The target is a bacterial PIN domain-containing protein.

Target sequence: MAERVYVETSVIGAYFDERADIVSSAQRYWSRLWWDEIRSRYEVAISRVVVDELSHPDFPHSQEALDLVRALPEVPIEDAVRQIVQTYIQNRVMPANPVGDALHLALASHHKCDYLLTWNCKHIANPNKFRRIRMYNLLMGLYVPFLVTPNQLIGG

Starting minibinder: MSKLDEFYEYLRSGGSPRFSYFMRNNSSSYYGSSMSIEEFMEYLNEYYDEYPEEYDDVLEDAFENFLEQ

Here is the predicted structure of the unmutated complex.
Amino acid sequence: MAERVYVETSVIGAYFDERADIVSSAQRYWSRLWWDEIRSRYEVAISRVVVDELSHPDFPHSQEALDLVRALPEVPIEDAVRQIVQTYIQNRVMPANPVGDALHLALASHHKCDYLLTWNCKHIANPNKFRRIRMYNLLMGLYVPFLVTPNQLIGG
Amino acid sequence: MSKLDEFYEYLRSGGSPRFSYFMRNNSSSYYGSSMSIEEFMEYLNEYYDEYPEEYDDVLEDAFENFLEQ
Repeated sequence: MAERVYVETSVIGAYFDERADIVSSAQRYWSRLWWDEIRSRYEVAISRVVVDELSHPDFPHSQEALDLVRALPEVPIEDAVRQIVQTYIQNRVMPANPVGDALHLALASHHKCDYLLTWNCKHIANPNKFRRIRMYNLLMGLYVPFLVTPNQLIGG
Repeated sequence: MSKLDEFYEYLRSGGSPRFSYFMRNNSSSYYGSSMSIEEFMEYLNEYYDEYPEEYDDVLEDAFENFLEQ
């Protein structure tokens, strides 16, 4: 049975990011490698939060990004997800601003995704924060996804 | 009662001596089991915003012991 990967907005953004600095170029390379060559090994999902973020007027290459994810299933934002987000914010697991980061974590956790794939190393794919995320997920009876960047999920 | 509520009650009631000792030594307003559970949760979250690394270690130790009971 294929493992499930929740793909967060920043991965799609990096796929189309044409900035020339070293960090942007590396994230683009790994995002394209994962998307084009690795993704088929997994069951990939997004959410309405991802679609909304990609649709923002200021999002670079918005239409191309939306086209890339058009066929992917969306996991729903159920009432339980909103309650999880509230708990994350109240207990300093995730910041209230932007609330989208907490929504991504809550969605991947609630829908039992094996991985949350992201470039958000400040708030999500951050080993210094993982201990707290794991603790609160377990206290809420939630699944604990692996929180990884594309270059960490190349396959084995 | 949720597992999260049970954990906070465990902390508040002195279930983790290490956690209780840490809080008494690092907070002048800590009342332990005299606080309501709601007051206790608010207190911990405000204290966490000041970010001592030892706090995270002590909290995780309490969590692991809580899971073992």

All structures and effects on binding described here are computed predictions, not measurements.

What happens to the starting binder, the first template, with K3->V and F63->M? K3 in helix 1 touches target L139, and F63 in helix 4 lies against target M135, L138 and L139.

Predicted affinity falls sharply, so the template is kept. The mutant has no reliable binding pose, perhaps because the smaller side chains cover this hydrophobic patch poorly.

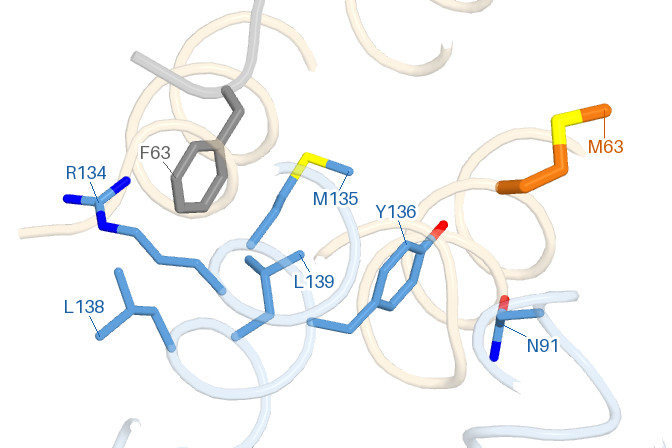
F63->M, overlaid on the template's pose, with the old side chain gray, the new one orange and target residues, including M135, L138 and L139, blue. In every panel, a dashed line is a polar contact in that particular model; the discussion ignores those that don't recur across predictions.

What if K3->M and F63->M, at those same contacts, are joined by Y8->I? In helix 1, Y8 hydrogen-bonds to target N91 and Y136 and rests against the latter.

The calculation strongly disfavors this mutant and cannot place it with confidence. An isoleucine side chain cannot make tyrosine's hydrogen bonds, which may be part of the cost.

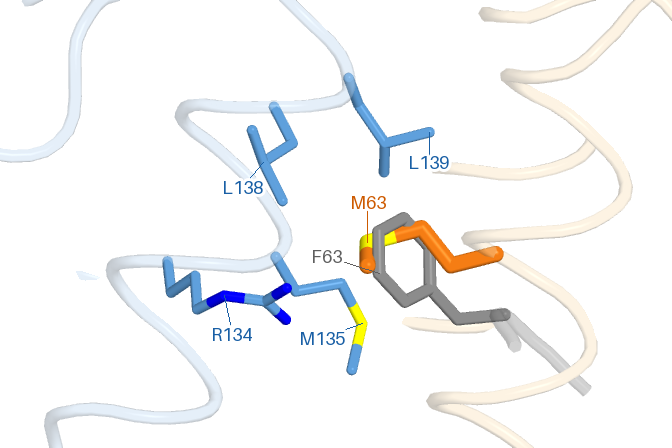
F63->M beside target R134, M135, L138 and L139.

How do K3->H and Y8->V fare, changing only the helix 1 contacts with target L139, N91 and Y136?

They come out far behind in the prediction, with no dependable pose. Binder F63 is intact, so helix 1 appears to matter in its own right, though either mutation could be responsible.

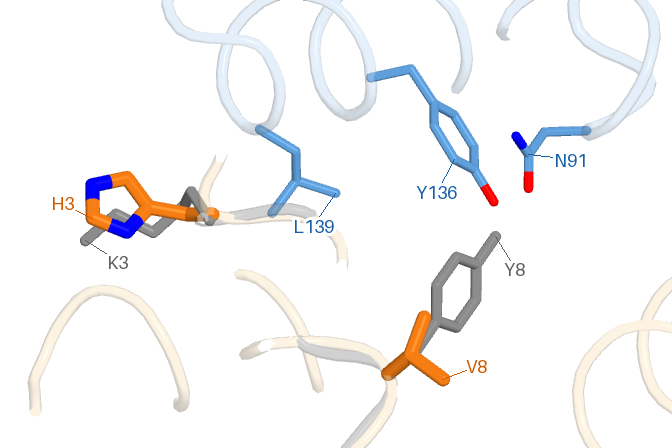
K3->H and Y8->V with target N91, Y136 and L139.

What comes of I37->R in helix 3 and N65->E in helix 4, where neither original residue keeps contact with the target?

The prediction is essentially unchanged, and the mutations are not kept. Neither new charge finds a steady partner on the target, which probably explains the indifference.

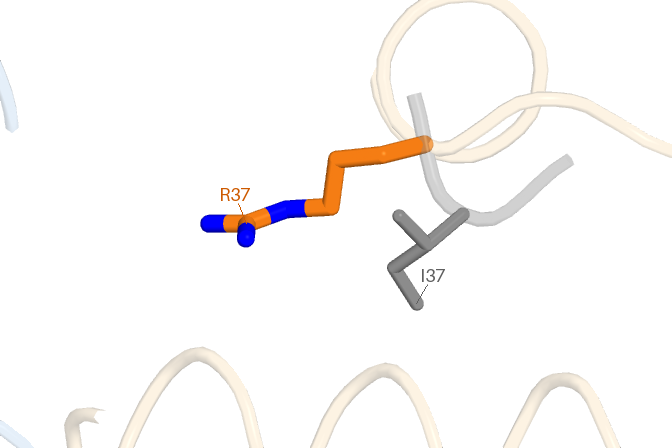
I37->R, with no target residue close enough to show.

And K3->I, Y51->F and F63->V together? K3 and F63 meet the target patch around L139, while Y51 sits in a loop without a lasting target contact.

This mutant ranks far lower, and its placement is uncertain. Valine may be too short to replace the phenylalanine ring, but the other mutations could contribute.

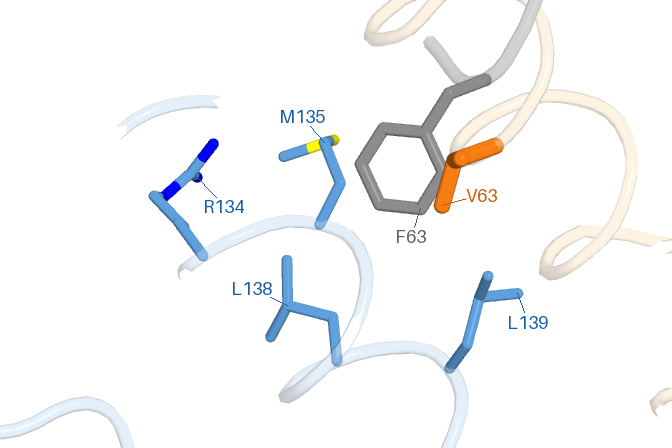
F63->V near target M135, L138 and L139.

How does helix 4 take L59->I, E60->Q and F63->M? L59 and F63 both touch target M135, and E60 lies along target R131, forming a salt bridge.

The predicted effect is strongly negative, and no convincing complex emerges. Glutamine lacks the charge for that bridge, and the reshaped hydrophobic side chains may fit less closely.

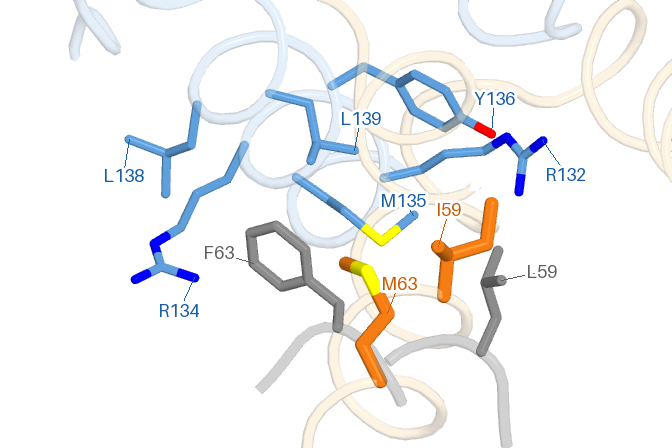
F63->M and L59->I, overlaid on the template's pose, near target M135, L138 and L139.

What does N45->I do alone? N45, in helix 3, hydrogen-bonds to the backbone of target Q90.

Predicted affinity falls. Isoleucine leans against target N91 and R92 but loses the hydrogen bond, suggesting that a polar link to the backbone is worth more here than nonpolar contact.

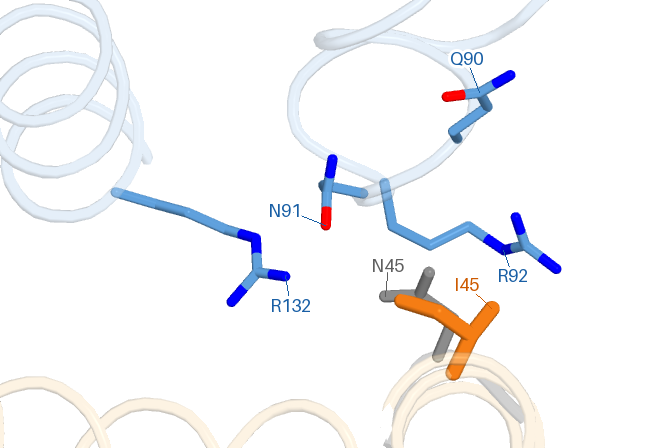
N45->I among target Q90, N91, R92 and R132.

What about Y48->D, L59->V and E60->W? Y48 in helix 3 rests against target R92 and R132, while L59 and E60 engage target M135 and R131, respectively.

The combination is heavily disfavored by the calculation and yields no trustworthy pose. Aspartate might seem suited to arginines, but any attraction apparently cannot offset losing the tyrosine ring, part of the leucine's reach and the glutamate's charge together.

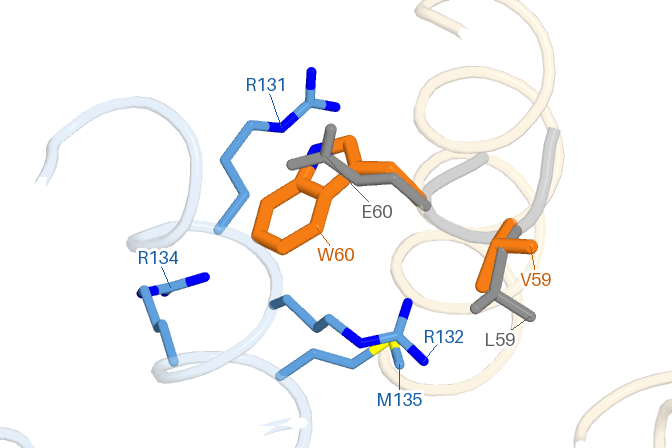
E60->W and L59->V with target R131, R132, R134 and M135.

What follows from L4->I and D49->Y? L4 in helix 1 touches target Y136 and L139 and shares a backbone-to-backbone hydrogen bond with L139. D49 in helix 3 forms a salt bridge with target R92.

The mutant ranks lower. I4 keeps the packing without the hydrogen bond, and Y49 makes no stable target contact. Binder E46 takes over the bridge to target R92, which binder Y48 no longer touches. Target R132 gains a hydrogen bond from binder N45 but loses its bridge to binder D56. The new pairings seem not to repay the losses.

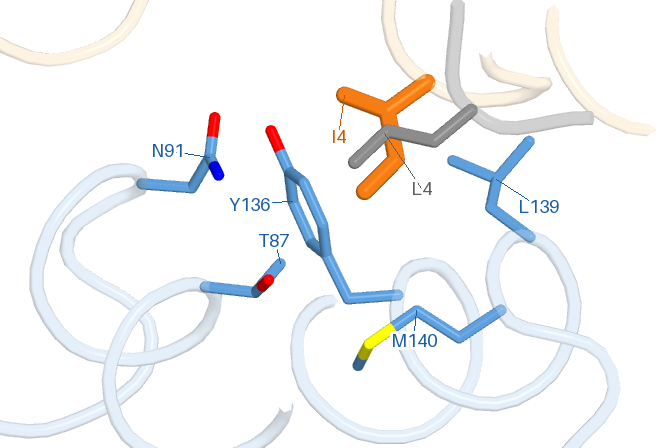
L4->I near target N91, Y136 and L139.

And L4->V by itself, at the same contact with target Y136 and L139?

It comes out behind in the prediction. Valine touches both residues, and binder Y8 gains packing against target N91, but the backbone hydrogen bond again disappears. Valine and isoleucine both branch next to the backbone, which may shift helix 1 out of position for that bond.

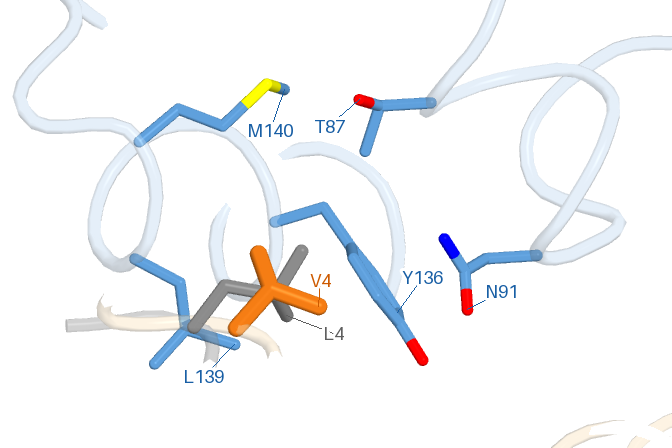
L4->V near target N91, Y136 and L139.

What is the effect of Y55->F and N65->Q in helix 4? Y55 only grazes target R132, and N65 has no regular target partner.

Predicted affinity rises, and this mutant becomes the template. Neither new residue steadily touches the target, but binder D56 now packs against target R132. Removing the hydroxyl may let that region settle, or glutamine may suit the helix better than asparagine.

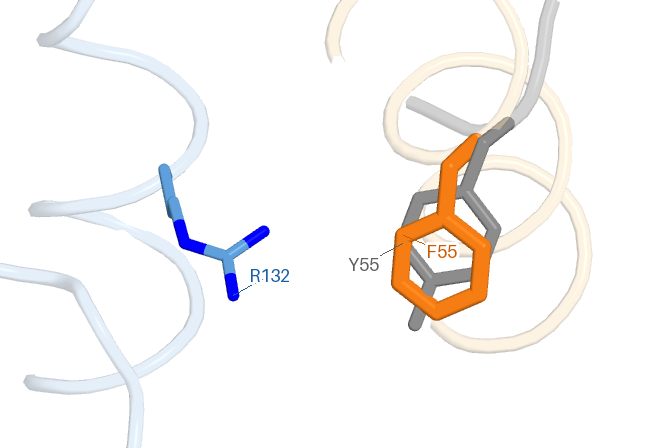
Y55->F beside target R132.

How does D61->E compare, at a helix 4 position with no sustained target contact?

It is favored by the calculation and joins the template. E61 also stays off the target, so contacts do not explain the gain. Glutamate's greater preference for helices may steady helix 4 while preserving the charge.

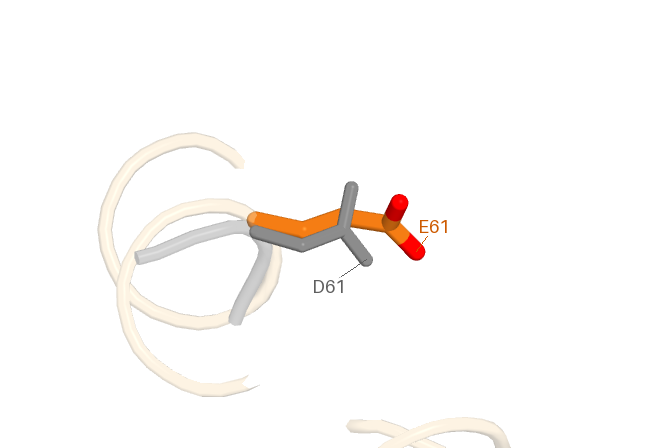
D61->E, with no target residue within drawing range.

What happens with F7->D and D56->L? F7 in helix 1 touches target L139, and D56 in helix 4 forms a salt bridge with target R132.

Predicted affinity falls steeply, leaving no credible pose. A charge now replaces a hydrophobic contact and a hydrocarbon replaces an arginine's acidic partner, and either mismatch could be to blame.

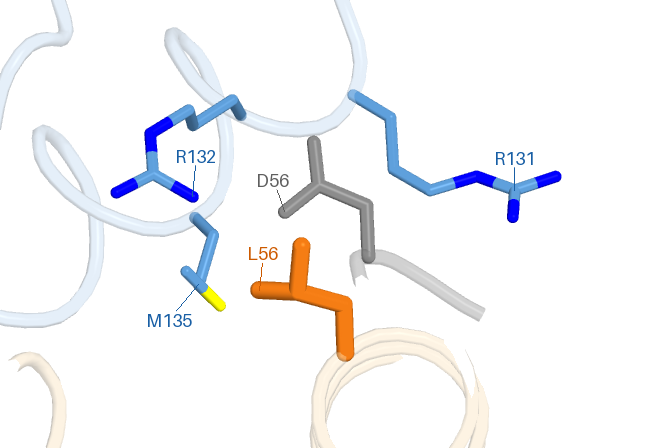
D56->L with target R131, R132 and M135.

How about Y48->D with F63->W, replacing the rings that meet target R92 and R132 and the target's hydrophobic patch?

The pair ranks far lower and cannot be reliably positioned. Tryptophan may fit the patch poorly, but Y48->D also appears in an earlier strongly disfavored mutant, so the cause remains open.

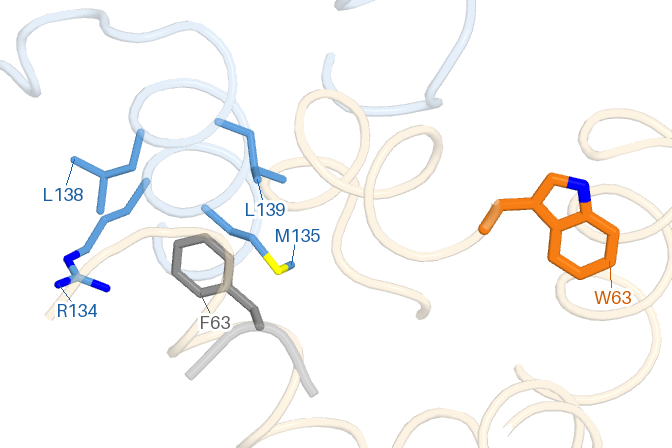
F63->W, overlaid on the template's pose, by target M135, L138 and L139.

What do F7->Y, D56->A and D57->L do? F7 contacts target L139, while D56 and D57 in helix 4 pair with target R132 and R131, respectively.

Their predicted effect is large and negative, with no well-defined complex. Removing the acids of neighboring salt bridges is a likely cause, although the added hydroxyl near target L139 may also hurt.

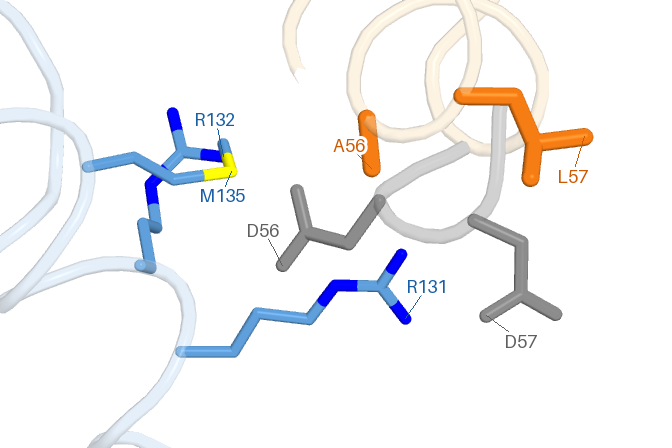
D56->A and D57->L with target R131, R132 and M135.

What if D57->T is the only mutation, at that salt bridge to target R131?

The calculation disfavors it. Threonine only brushes the arginine, suggesting that this position needs negative charge and that polarity alone is insufficient.

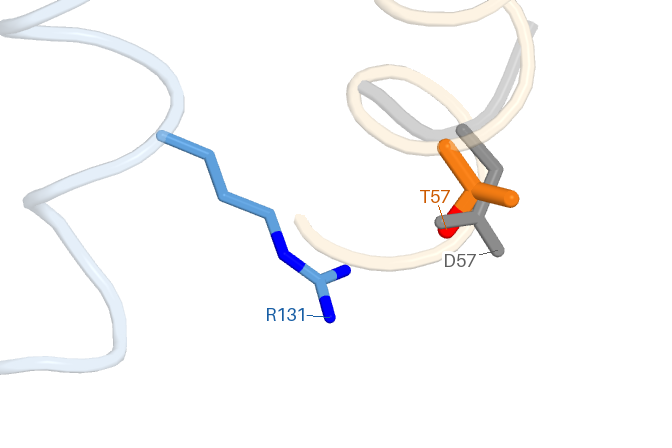
D57->T beside target R131.

What results from S27->G and Y30->D in a loop, plus Y43->E in helix 3? None of the original residues consistently touches the target.

The mutant comes out ahead in the prediction and becomes the template. The new residues make no steady target contacts to explain this. Extra negative charge may complement the arginine-rich site from a distance, or glycine may ease the loop's turn.

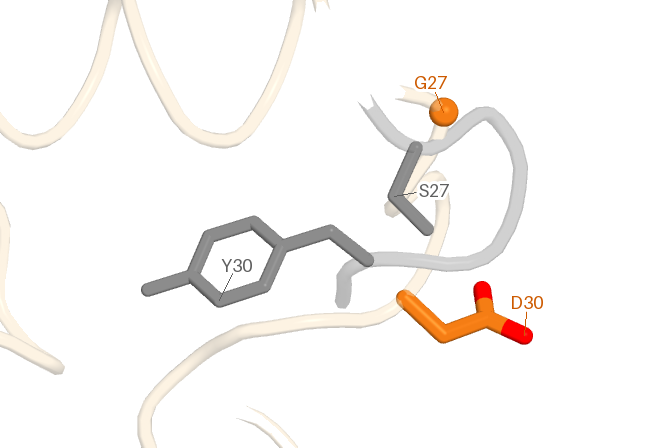
S27->G and Y30->D, with no target residue near enough to draw.

Which design is best overall?

It carries S27->G, Y30->D, Y43->E, Y55->F, D61->E and N65->Q, ranks far higher than the start and has a confidently predicted interface.

Final sequence: MSKLDEFYEYLRSGGSPRFSYFMRNNGSSDYGSSMSIEEFMEELNEYYDEYPEEFDDVLEEAFEQFLEQ

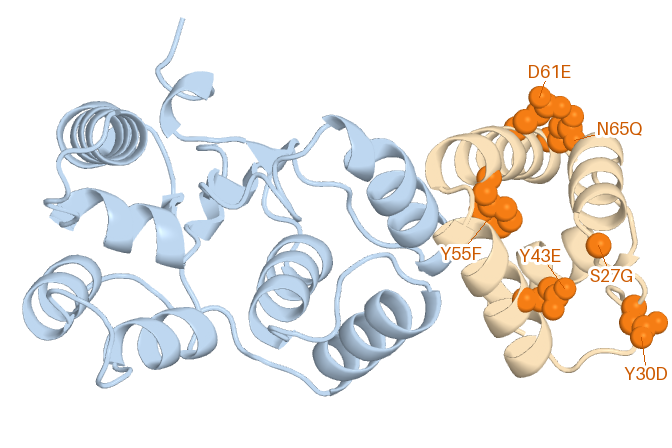
The final complex, with the target pale blue, the binder pale orange and side chains that differ from the start as orange spheres.

So what does this target want from a binder?

The predictions favor hydrophobic cover for target M135, Y136, L138 and L139, supplied by binder L4, F7, L59, F63 and F66, with K3 alongside. They also favor acids facing the arginines: binder D49 for target R92, D56 for R132, D57 and E60 for R131, and E64 for R134. Binder Y48 lays a ring against target R92 and R132, while binder Y8 and N45 supply hydrogen bonds.

Single mutations argue most clearly against valine at binder position 4, a nonpolar residue at 45 and a neutral one at 57. Replacing F7, Y8, Y48 or F63 also looks risky, though each changes only alongside other residues. The predicted gains come from preserving this interface and adjusting positions outside it, plausibly through helix-friendly residues and added negative charge.